A glutamate in a loop of the target sat at the center of the binding site, met by an arginine, a histidine and valines from a nanobody (VHH) binder. The target was a MIP18 family-like domain-containing protein from unclassified Candidatus Omnitrophota. All structures and binding outcomes described here were computed predictions, not laboratory observations.

Target sequence: MEPERTLEEKIWDALRLCYDYEIPVNIVELGLIYGFKIEELPGGWKSVEVRMTFTSPMCPMGDLIKKDVERRVATVPGVKQVSVVIAFDPPWDPTRMTEAAKLQLGLL

Starting binder: QVQLQESGGGLVQAGGSLRLSCVASGRTISGAGMVWFRQAPGKERKFVAAIHRTIIRYAESVKGRFTISRDNAKNTVHLQMNSLKPEDTAVYYCHSVDILTMERYWGKGTQVTVSS

Structure prediction before any mutation:
């Protein structure tokens, strides 16, 4: 029997399918996701609030990334509502990228 | 000083093709990302396509019709636009970001007009 993935793991998997449009690496590896919380809804449904940032407050594609996150997380079974909170405290900087992302981008 | 210069825009009939070019000066693009955006009158700027090293991404609305490519010898990125539609009418901008400094560079844009 394969171990069943948790809801949290499925949400992280969904987030890894979202990409930045300026730096085409998934937003988890880019370090844009500060976290998420899950709240129970009636009927066993879930509401997910994602806390995230952009590489800059002036990100020209910020709204599109936000919409991508909402759409992808909403595809996770059991999730009925998704909200995205954009935070710039702390601000993002390149040290938030994983080593794998830096290697993929030719920075290592 | 880094500059991006687009070319290849123009007026074309629906169903036609155009090839846009973006030439970078003041830095090498072989290790950097290059992105095409477009902006129709009165609309917000929208993502079209991106290339970074071997990574290529397209907006859903252009998949199968547009192809992004890079010519490192000429420090140039191209956008081949086939099967053009009136809704592709926009100013097309090339864009780059230096990941280490987060400096952003924009070209001045090239007009693409697709008549029905």
């Amino acid at each position: 029997m394969e171990p069943e993935r948790t809801l949290e793991e499925k949400i992280w998997d969904a987030l890894r399918l979202c990409y930045d449009y300026e730096i085409p690496v998934n937003i988890v590896e880019l370090g844009l996701i500060y976290g998420f919380k899950i709240e129970e809804l009636p009927g066993g449904w879930k509401s997910v609030e994602v806390r995230m940032t952009f590489t800059s407050p002036m990100c020209p594609m910020g709204d599109l990334i936000k919409k991508d996150v909402e759409r992808r997380v909403a595809t996770v079974p059991g999730v009925k509502q998704v909200s995205v909170v954009i935070a710039f405290d702390p601000p993002w900087d390149p040290t938030r990228m994983t080593e794998a992302a830096k290697l993929q981008l030719g920075l290592l | 000083q880094v500059q991006l210069q687009e070319s290849g825009g123009g007026l074309v009939q629906a169903g036609g093709s155009l090839r846009l070019s973006c030439v970078a000066s003041g830095r090498t693009i072989s290790g950097a990302g290059m992105v095409w955006f477009r902006q129709a009158p009165g609309k917000e700027r929208k993502f079209v396509a991106a290339i970074h090293r071997t990574i290529i991404r397209y907006a859903e609305s252009v998949k199968g019709r547009f192809t992004i490519s890079r010519d490192n010898a000429k420090n140039t990125v191209h956008l081949q636009m086939n099967s053009l539609k009136p809704e592709d009418t926009a100013v097309y901008y090339c864009h780059s970001v230096d990941i280490l400094t987060m400096e952003r560079y924009w070209g001045k844009g090239t007009q693409v007009t697709v008549s029905s």

Residues were numbered sequentially along each chain, without an antibody numbering scheme. The glutamate, target Glu22, formed a salt bridge with binder Arg104 and a hydrogen bond with binder His95, and lay against binder Val35 and Val97. Around it, the target offered largely nonpolar surfaces at Tyr19, Tyr21, Ile23 and Pro24, and along the stretch from Gln104 to Leu107.

## Round 1: positions 28 and 33

Our calculations indicated that serine in place of Thr28 and serine in place of Gly33, both in the binder's CDR1, favored complex formation with the target. Gly33 had made no lasting contact, whereas Ser33 hydrogen-bonded to the backbone of target Glu22. Position 28 had no stable partner before or after. The new bond from a small hydroxyl side chain was the likelier explanation, although neither change was tested alone. Both were carried forward in the new running best.

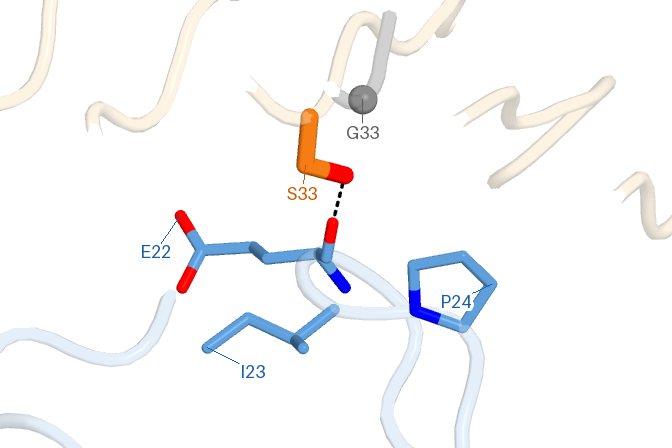
Serine (orange) in place of binder Gly33 (gray), with target Glu22, Ile23 and Pro24 in blue. Here and below, any dashes link polar atoms that lie close in one sampled model; some don't hold up in repeat predictions, and the text doesn't count them.

## Round 2: positions 33 and 53

All told, the variant with aspartate in place of Ser33 and threonine in place of Arg53 was predicted to bind far more weakly, and was dropped. No reliable pose emerged. In the running best, Ser33 bonded to the backbone of target Glu22, while Arg53 in CDR2 bonded to the backbone of target Gln104 and rested on target Leu105 and Gly106. Aspartate may have repelled the glutamate, and threonine may have lacked arginine's reach.

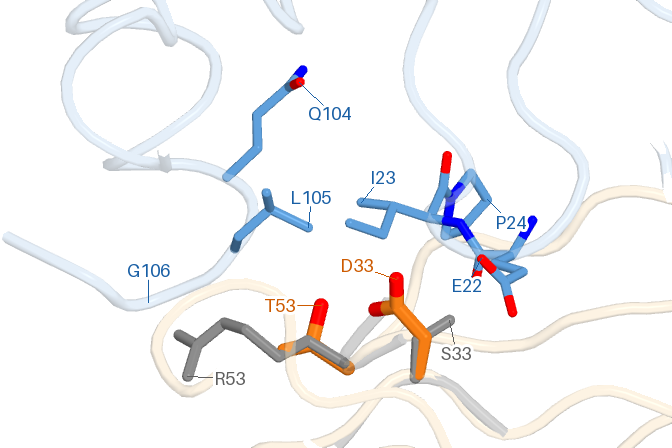
Aspartate in place of Ser33 and threonine in place of Arg53, overlaid on the earlier pose near target Glu22 and Gln104.

## Round 3: positions 33 and 97

The binder bearing arginine in place of Ser33 and threonine in place of Val97 was modelled to engage the target far less tightly than the running best did. Both original residues had touched target Glu22, but the variant could not be placed with confidence. Crowding by arginine, or a hydroxyl where valine had offered a methyl group, could have been responsible. Neither change was kept.

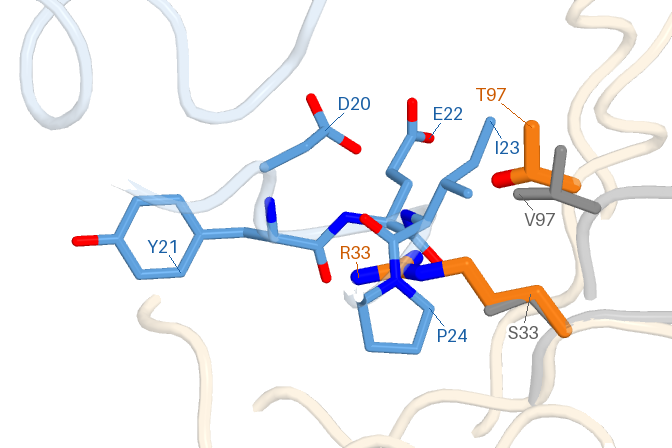
Arginine in place of Ser33 and threonine in place of Val97, overlaid on the earlier pose beside target Asp20 to Pro24.

## Round 4: positions 55 and 57

Valine in place of Ile55, together with asparagine in place of Arg57, was predicted to be strongly affinity-reducing, and the pair was discarded. Val55 retained isoleucine's contact with target Pro24 but lost target Gln104. Arg57 had lain against target Tyr19 and Pro24, while Asn57 found no regular partner. Binder Ala50 also lost touch with that proline, suggesting that the shorter side chains loosened CDR2's cover of this patch.

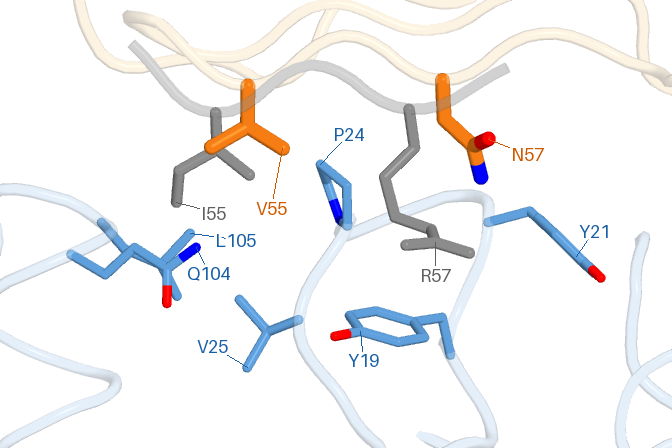
Valine in place of Ile55 and asparagine in place of Arg57, with target Tyr19, Pro24 and Gln104.

## Round 5: position 57

Computationally, the binder carrying leucine in place of Arg57 bound unfavorably compared with the running best. Leucine still met target Tyr19 and Pro24, so the contacts did not explain the decline. Arginine's flat, charged end can interact well with an aromatic ring, which may have mattered beside the tyrosine. Arg57 stayed.

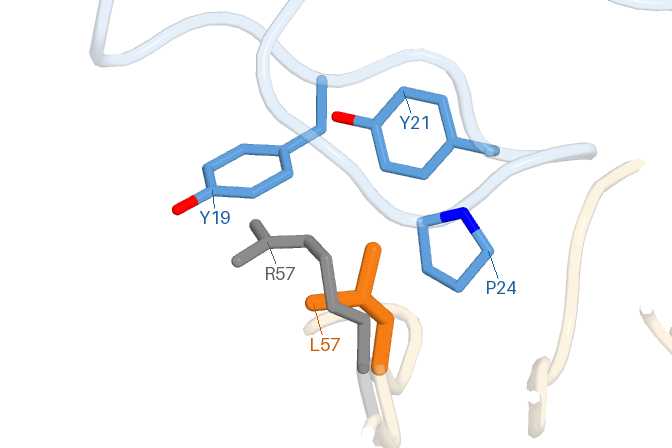
Leucine in place of Arg57, with target Tyr19, Tyr21 and Pro24.

## Round 6: positions 102 and 104

Our calculations indicated that phenylalanine in place of Met102 and histidine in place of Arg104 strongly disfavored complex formation. In the running best's CDR3, Met102 touched target Ile23 and Trp92, while Arg104 paired with target Glu22 and hydrogen-bonded to target Thr55. The variant's pose was uncertain. Histidine, shorter and mostly uncharged, was probably a poor partner for the glutamate, though the rigid phenylalanine could also have interfered. Both changes were set aside.

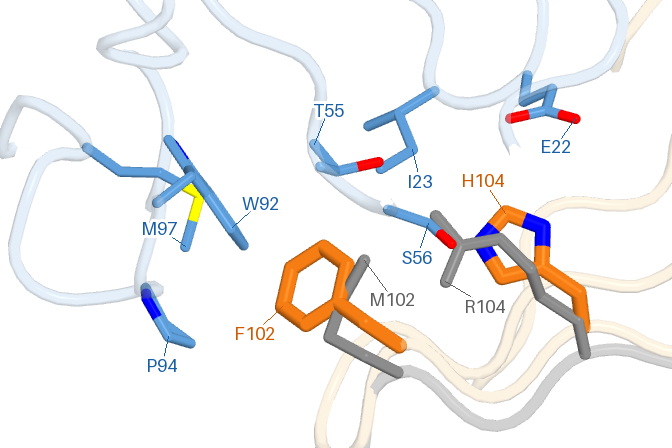
Phenylalanine in place of Met102 and histidine in place of Arg104, with target Glu22, Ile23, Thr55 and Trp92.

## Round 7: positions 99 and 100

All told, the variant with methionine in place of Ile99 and glutamine in place of Leu100 was predicted to bind more strongly, and became the running best. Met99 preserved isoleucine's contacts with target Ile23 and Leu107. Gln100 only grazed target Leu107, against which Leu100 had packed, and binder Met102 lost contact with target Ile23. The contacts therefore offered no clear reason for the gain. Flexible methionine may have fitted better, or glutamine may have suited a partly exposed position.

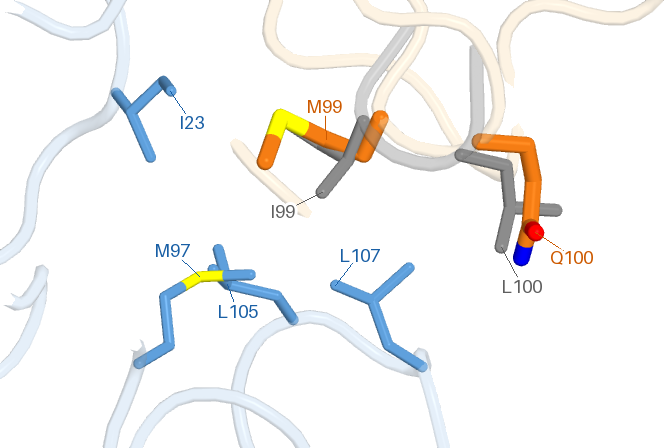
Methionine in place of Ile99 and glutamine in place of Leu100, with target Ile23 and Leu107.

## Round 8: position 55

The binder bearing valine in place of Ile55 was expected to engage the target less tightly than the running best did. Both side chains reached target Pro24 and Gln104, so no lost partner accounted for the result. Valine, smaller by one carbon, perhaps filled the space less completely, a reading consistent with round 4. Ile55 was retained.

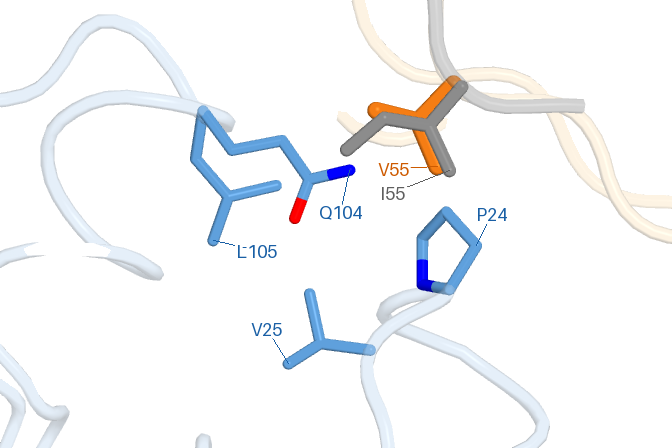
Valine in place of Ile55, with target Pro24 and Gln104.

## Round 9: position 33

Aspartate in place of Ser33, now on its own, was computed to be a sharply affinity-reducing change. Serine had bonded to the backbone of target Glu22, and the variant yielded no dependable pose. A charged aspartate cannot donate a hydrogen bond and would have put like charges close together, either of which could explain the loss. The change was rejected, having done heavy damage even without the threonine of round 2.

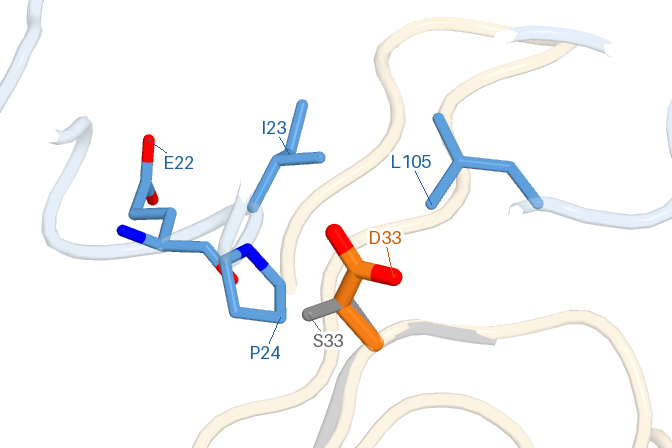
Aspartate in place of Ser33, overlaid on the earlier pose near target Glu22, Ile23 and Pro24.

## Round 10: position 52

Computationally, the binder carrying alanine in place of His52 bound favorably compared with the running best, and took over that role. In CDR2, His52 had touched target Pro24 and Leu105 and hydrogen-bonded to the latter's backbone. Ala52 kept only the proline contact, and binder Arg53 lost its bond to the backbone of target Gln104. These losses did not explain an improvement. Removing the ring may have eased crowding or avoided the cost of burying a polar group.

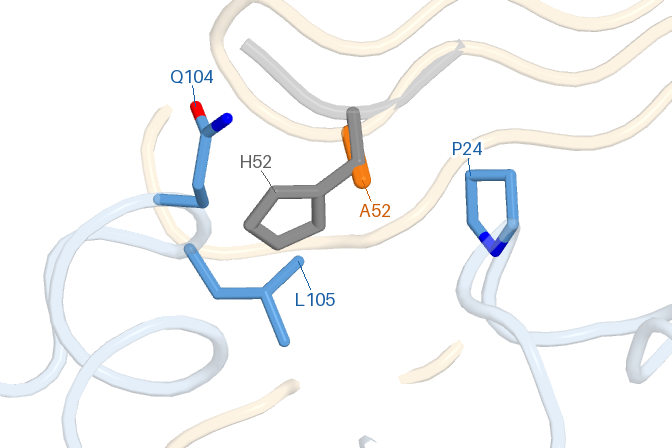
Alanine in place of His52, with target Pro24, Gln104 and Leu105.

## Round 11: positions 54 and 104

Our calculations indicated that arginine in place of Thr54 and leucine in place of Arg104 heavily disfavored complex formation, and neither was adopted. The variant had no trustworthy placement. Thr54 had merely brushed target Gln104, whereas Arg104 had supplied the salt bridge to target Glu22 and the hydrogen bond to target Thr55. Leucine could make neither, so it was the likelier cause, though this pair alone could not establish that.

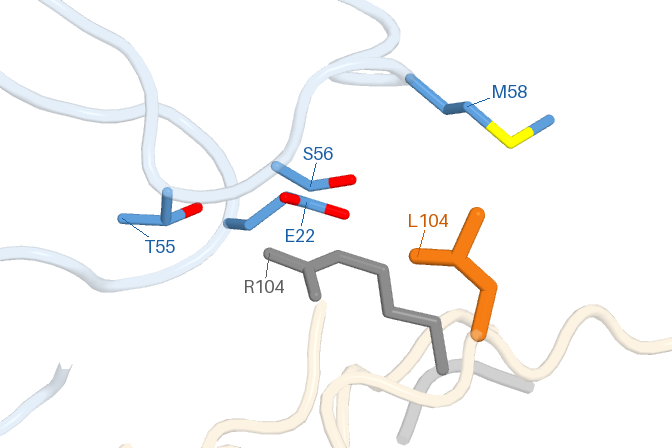
Leucine in place of Arg104, overlaid on the earlier pose near target Glu22 and Thr55.

## Round 12: position 104

All told, the variant with only leucine in place of Arg104 was predicted to bind far more weakly. The salt bridge and hydrogen bond vanished, leaving glancing contacts with target Glu22, Ser56 and Met58. The binder also shifted, its Met102 gaining target Ile23 and losing target Pro94. Together with rounds 6 and 11, this suggested that the glutamate needed a long, positively charged partner here. Arg104 remained.

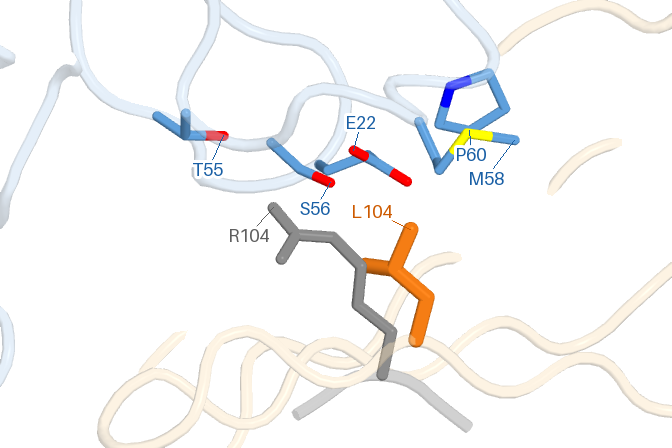
Leucine in place of Arg104, with target Glu22, Thr55, Ser56 and Met58.

## Round 13: position 50

The binder bearing arginine in place of Ala50 was modelled to engage the target much less tightly than the running best did. Ala50 in CDR2 had rested on target Pro24. Arginine kept that contact, reached target Glu22 and bonded to the backbone of target Asp20.

Elsewhere, binder Val35 lost target Glu22, binder Arg53 lost target Gly106, and binder Arg57 traded target Tyr19 for Tyr21. Binder Met102 and Trp106 picked up target Ile23 and Pro60, respectively. The bulky side chain apparently disturbed more than the new contacts repaid, and Ala50 was kept.

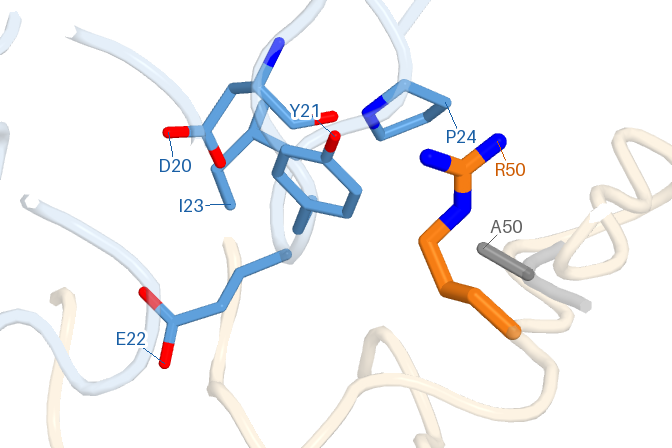
Arginine in place of Ala50, with target Asp20, Glu22 and Pro24.

## Round 14: positions 33 and 35

Arginine in place of Ser33, combined with isoleucine in place of Val35, was predicted to reduce affinity greatly, and the running best stood. Ser33 had bonded to the backbone of target Glu22, with Val35 nestled against the same residue. No convincing pose was found for the variant. Both replacements were larger, so crowding was plausible, particularly as arginine at position 33 had also featured in round 3.

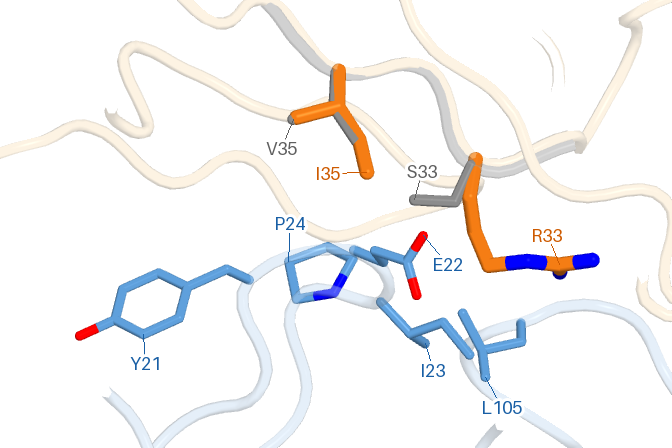
Arginine in place of Ser33 and isoleucine in place of Val35, overlaid on the earlier pose beside target Tyr21 to Pro24.

## Round 15: position 54

Computationally, the binder carrying serine in place of Thr54 bound comparably to the running best. Threonine had only skimmed target Gln104, and serine made no persistent contact. The missing methyl group seemed to matter little at this edge of the interface, and the change was not carried forward.

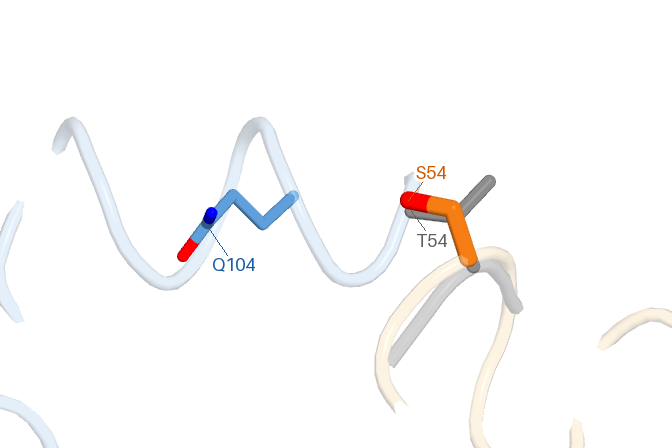
Serine in place of Thr54, with target Gln104.

## Round 16: position 54

Our calculations indicated that valine in place of Thr54 was roughly neutral toward complex formation. Valine, similar in shape but without the hydroxyl, touched target Gln104 just as lightly. Taken with the serine result, this suggested that neither branch of threonine contributed much. Thr54 stayed.

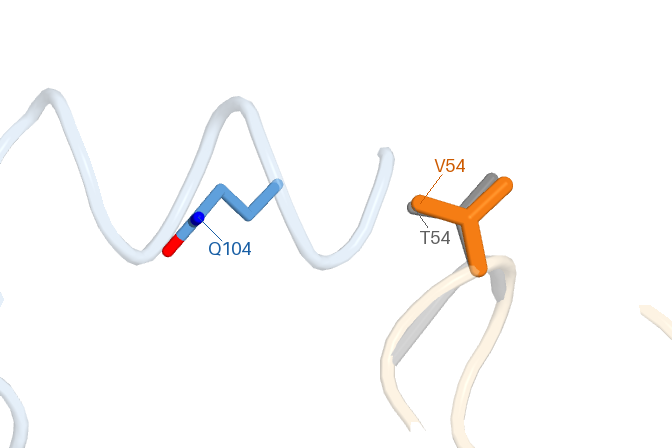
Valine in place of Thr54, with target Gln104.

## Round 17: positions 33 and 57

All told, the variant with asparagine in place of Ser33 and lysine in place of Arg57 was predicted to bind much more weakly, and was dropped. Asn33 lay against target Pro24 instead of bonding to the backbone of target Glu22. Lys57 held on to target Tyr19 but lost Pro24, while binder Met99 gained a contact with target Met97. Preserving polarity and charge was apparently not enough, though the effects of the two changes could not be separated.

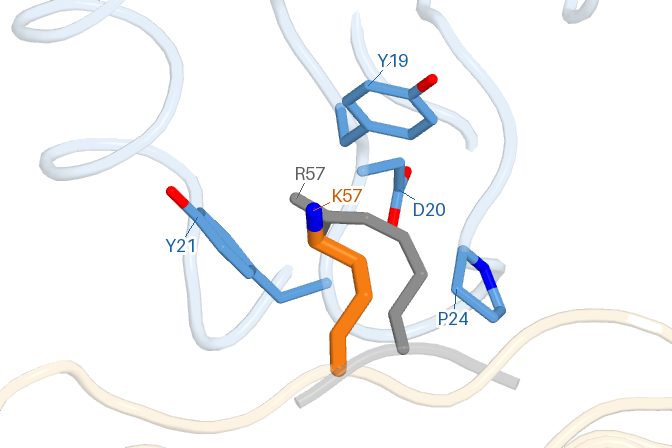
Lysine in place of Arg57, with target Tyr19 and Pro24.

## The resulting design

The overall best was the design from round 10, which had a confidently modelled interface and was predicted to bind far better than the starting binder. It carried serine in place of both Thr28 and Gly33, alanine in place of His52, methionine in place of Ile99 and glutamine in place of Leu100.

Final binder: QVQLQESGGGLVQAGGSLRLSCVASGRSISGASMVWFRQAPGKERKFVAAIARTIIRYAESVKGRFTISRDNAKNTVHLQMNSLKPEDTAVYYCHSVDMQTMERYWGKGTQVTVSS

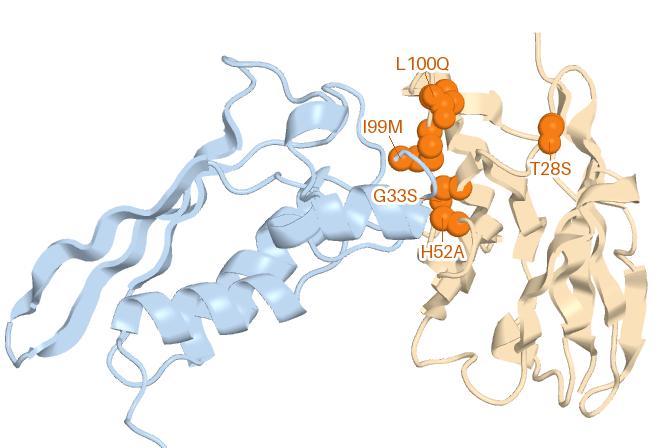
The whole final complex, with the target in pale blue, the binder in pale orange and side chains that differ from the start as orange spheres.

## What the predictions favored

Above all, the predictions favored a close fit around target Glu22. On the binder, this meant arginine at 104 for the salt bridge and a small hydrogen-bonding serine at 33, supported by His95, Val35 and Val97. Every variant with an acidic or larger residue at 33, or without arginine at 104, fared far worse.

Around target Pro24 and Tyr19, the preferred binder had small alanines at 50 and 52, isoleucine over valine at 55, and arginine at 57. Further packing came from binder Arg53 on target Leu105 and Gly106, binder Met99 on target Ile23 and Leu107, and binder Met102 on target Trp92 and Pro94, though none of these was varied alone. The binder's framework residues Phe37 and Phe47 covered target Met61 and Tyr21, respectively, and were never changed. Binder position 54 tolerated small side chains, polar or not.

The predictions argued against adding negative charge or bulk beside target Glu22, and against shortening binder residues 55 and 57. They also warned against pursuing hydrogen bonds at the expense of fit: arginine at binder position 50 added a bond and fared far worse, while alanine at 52 gave bonds up and fared better.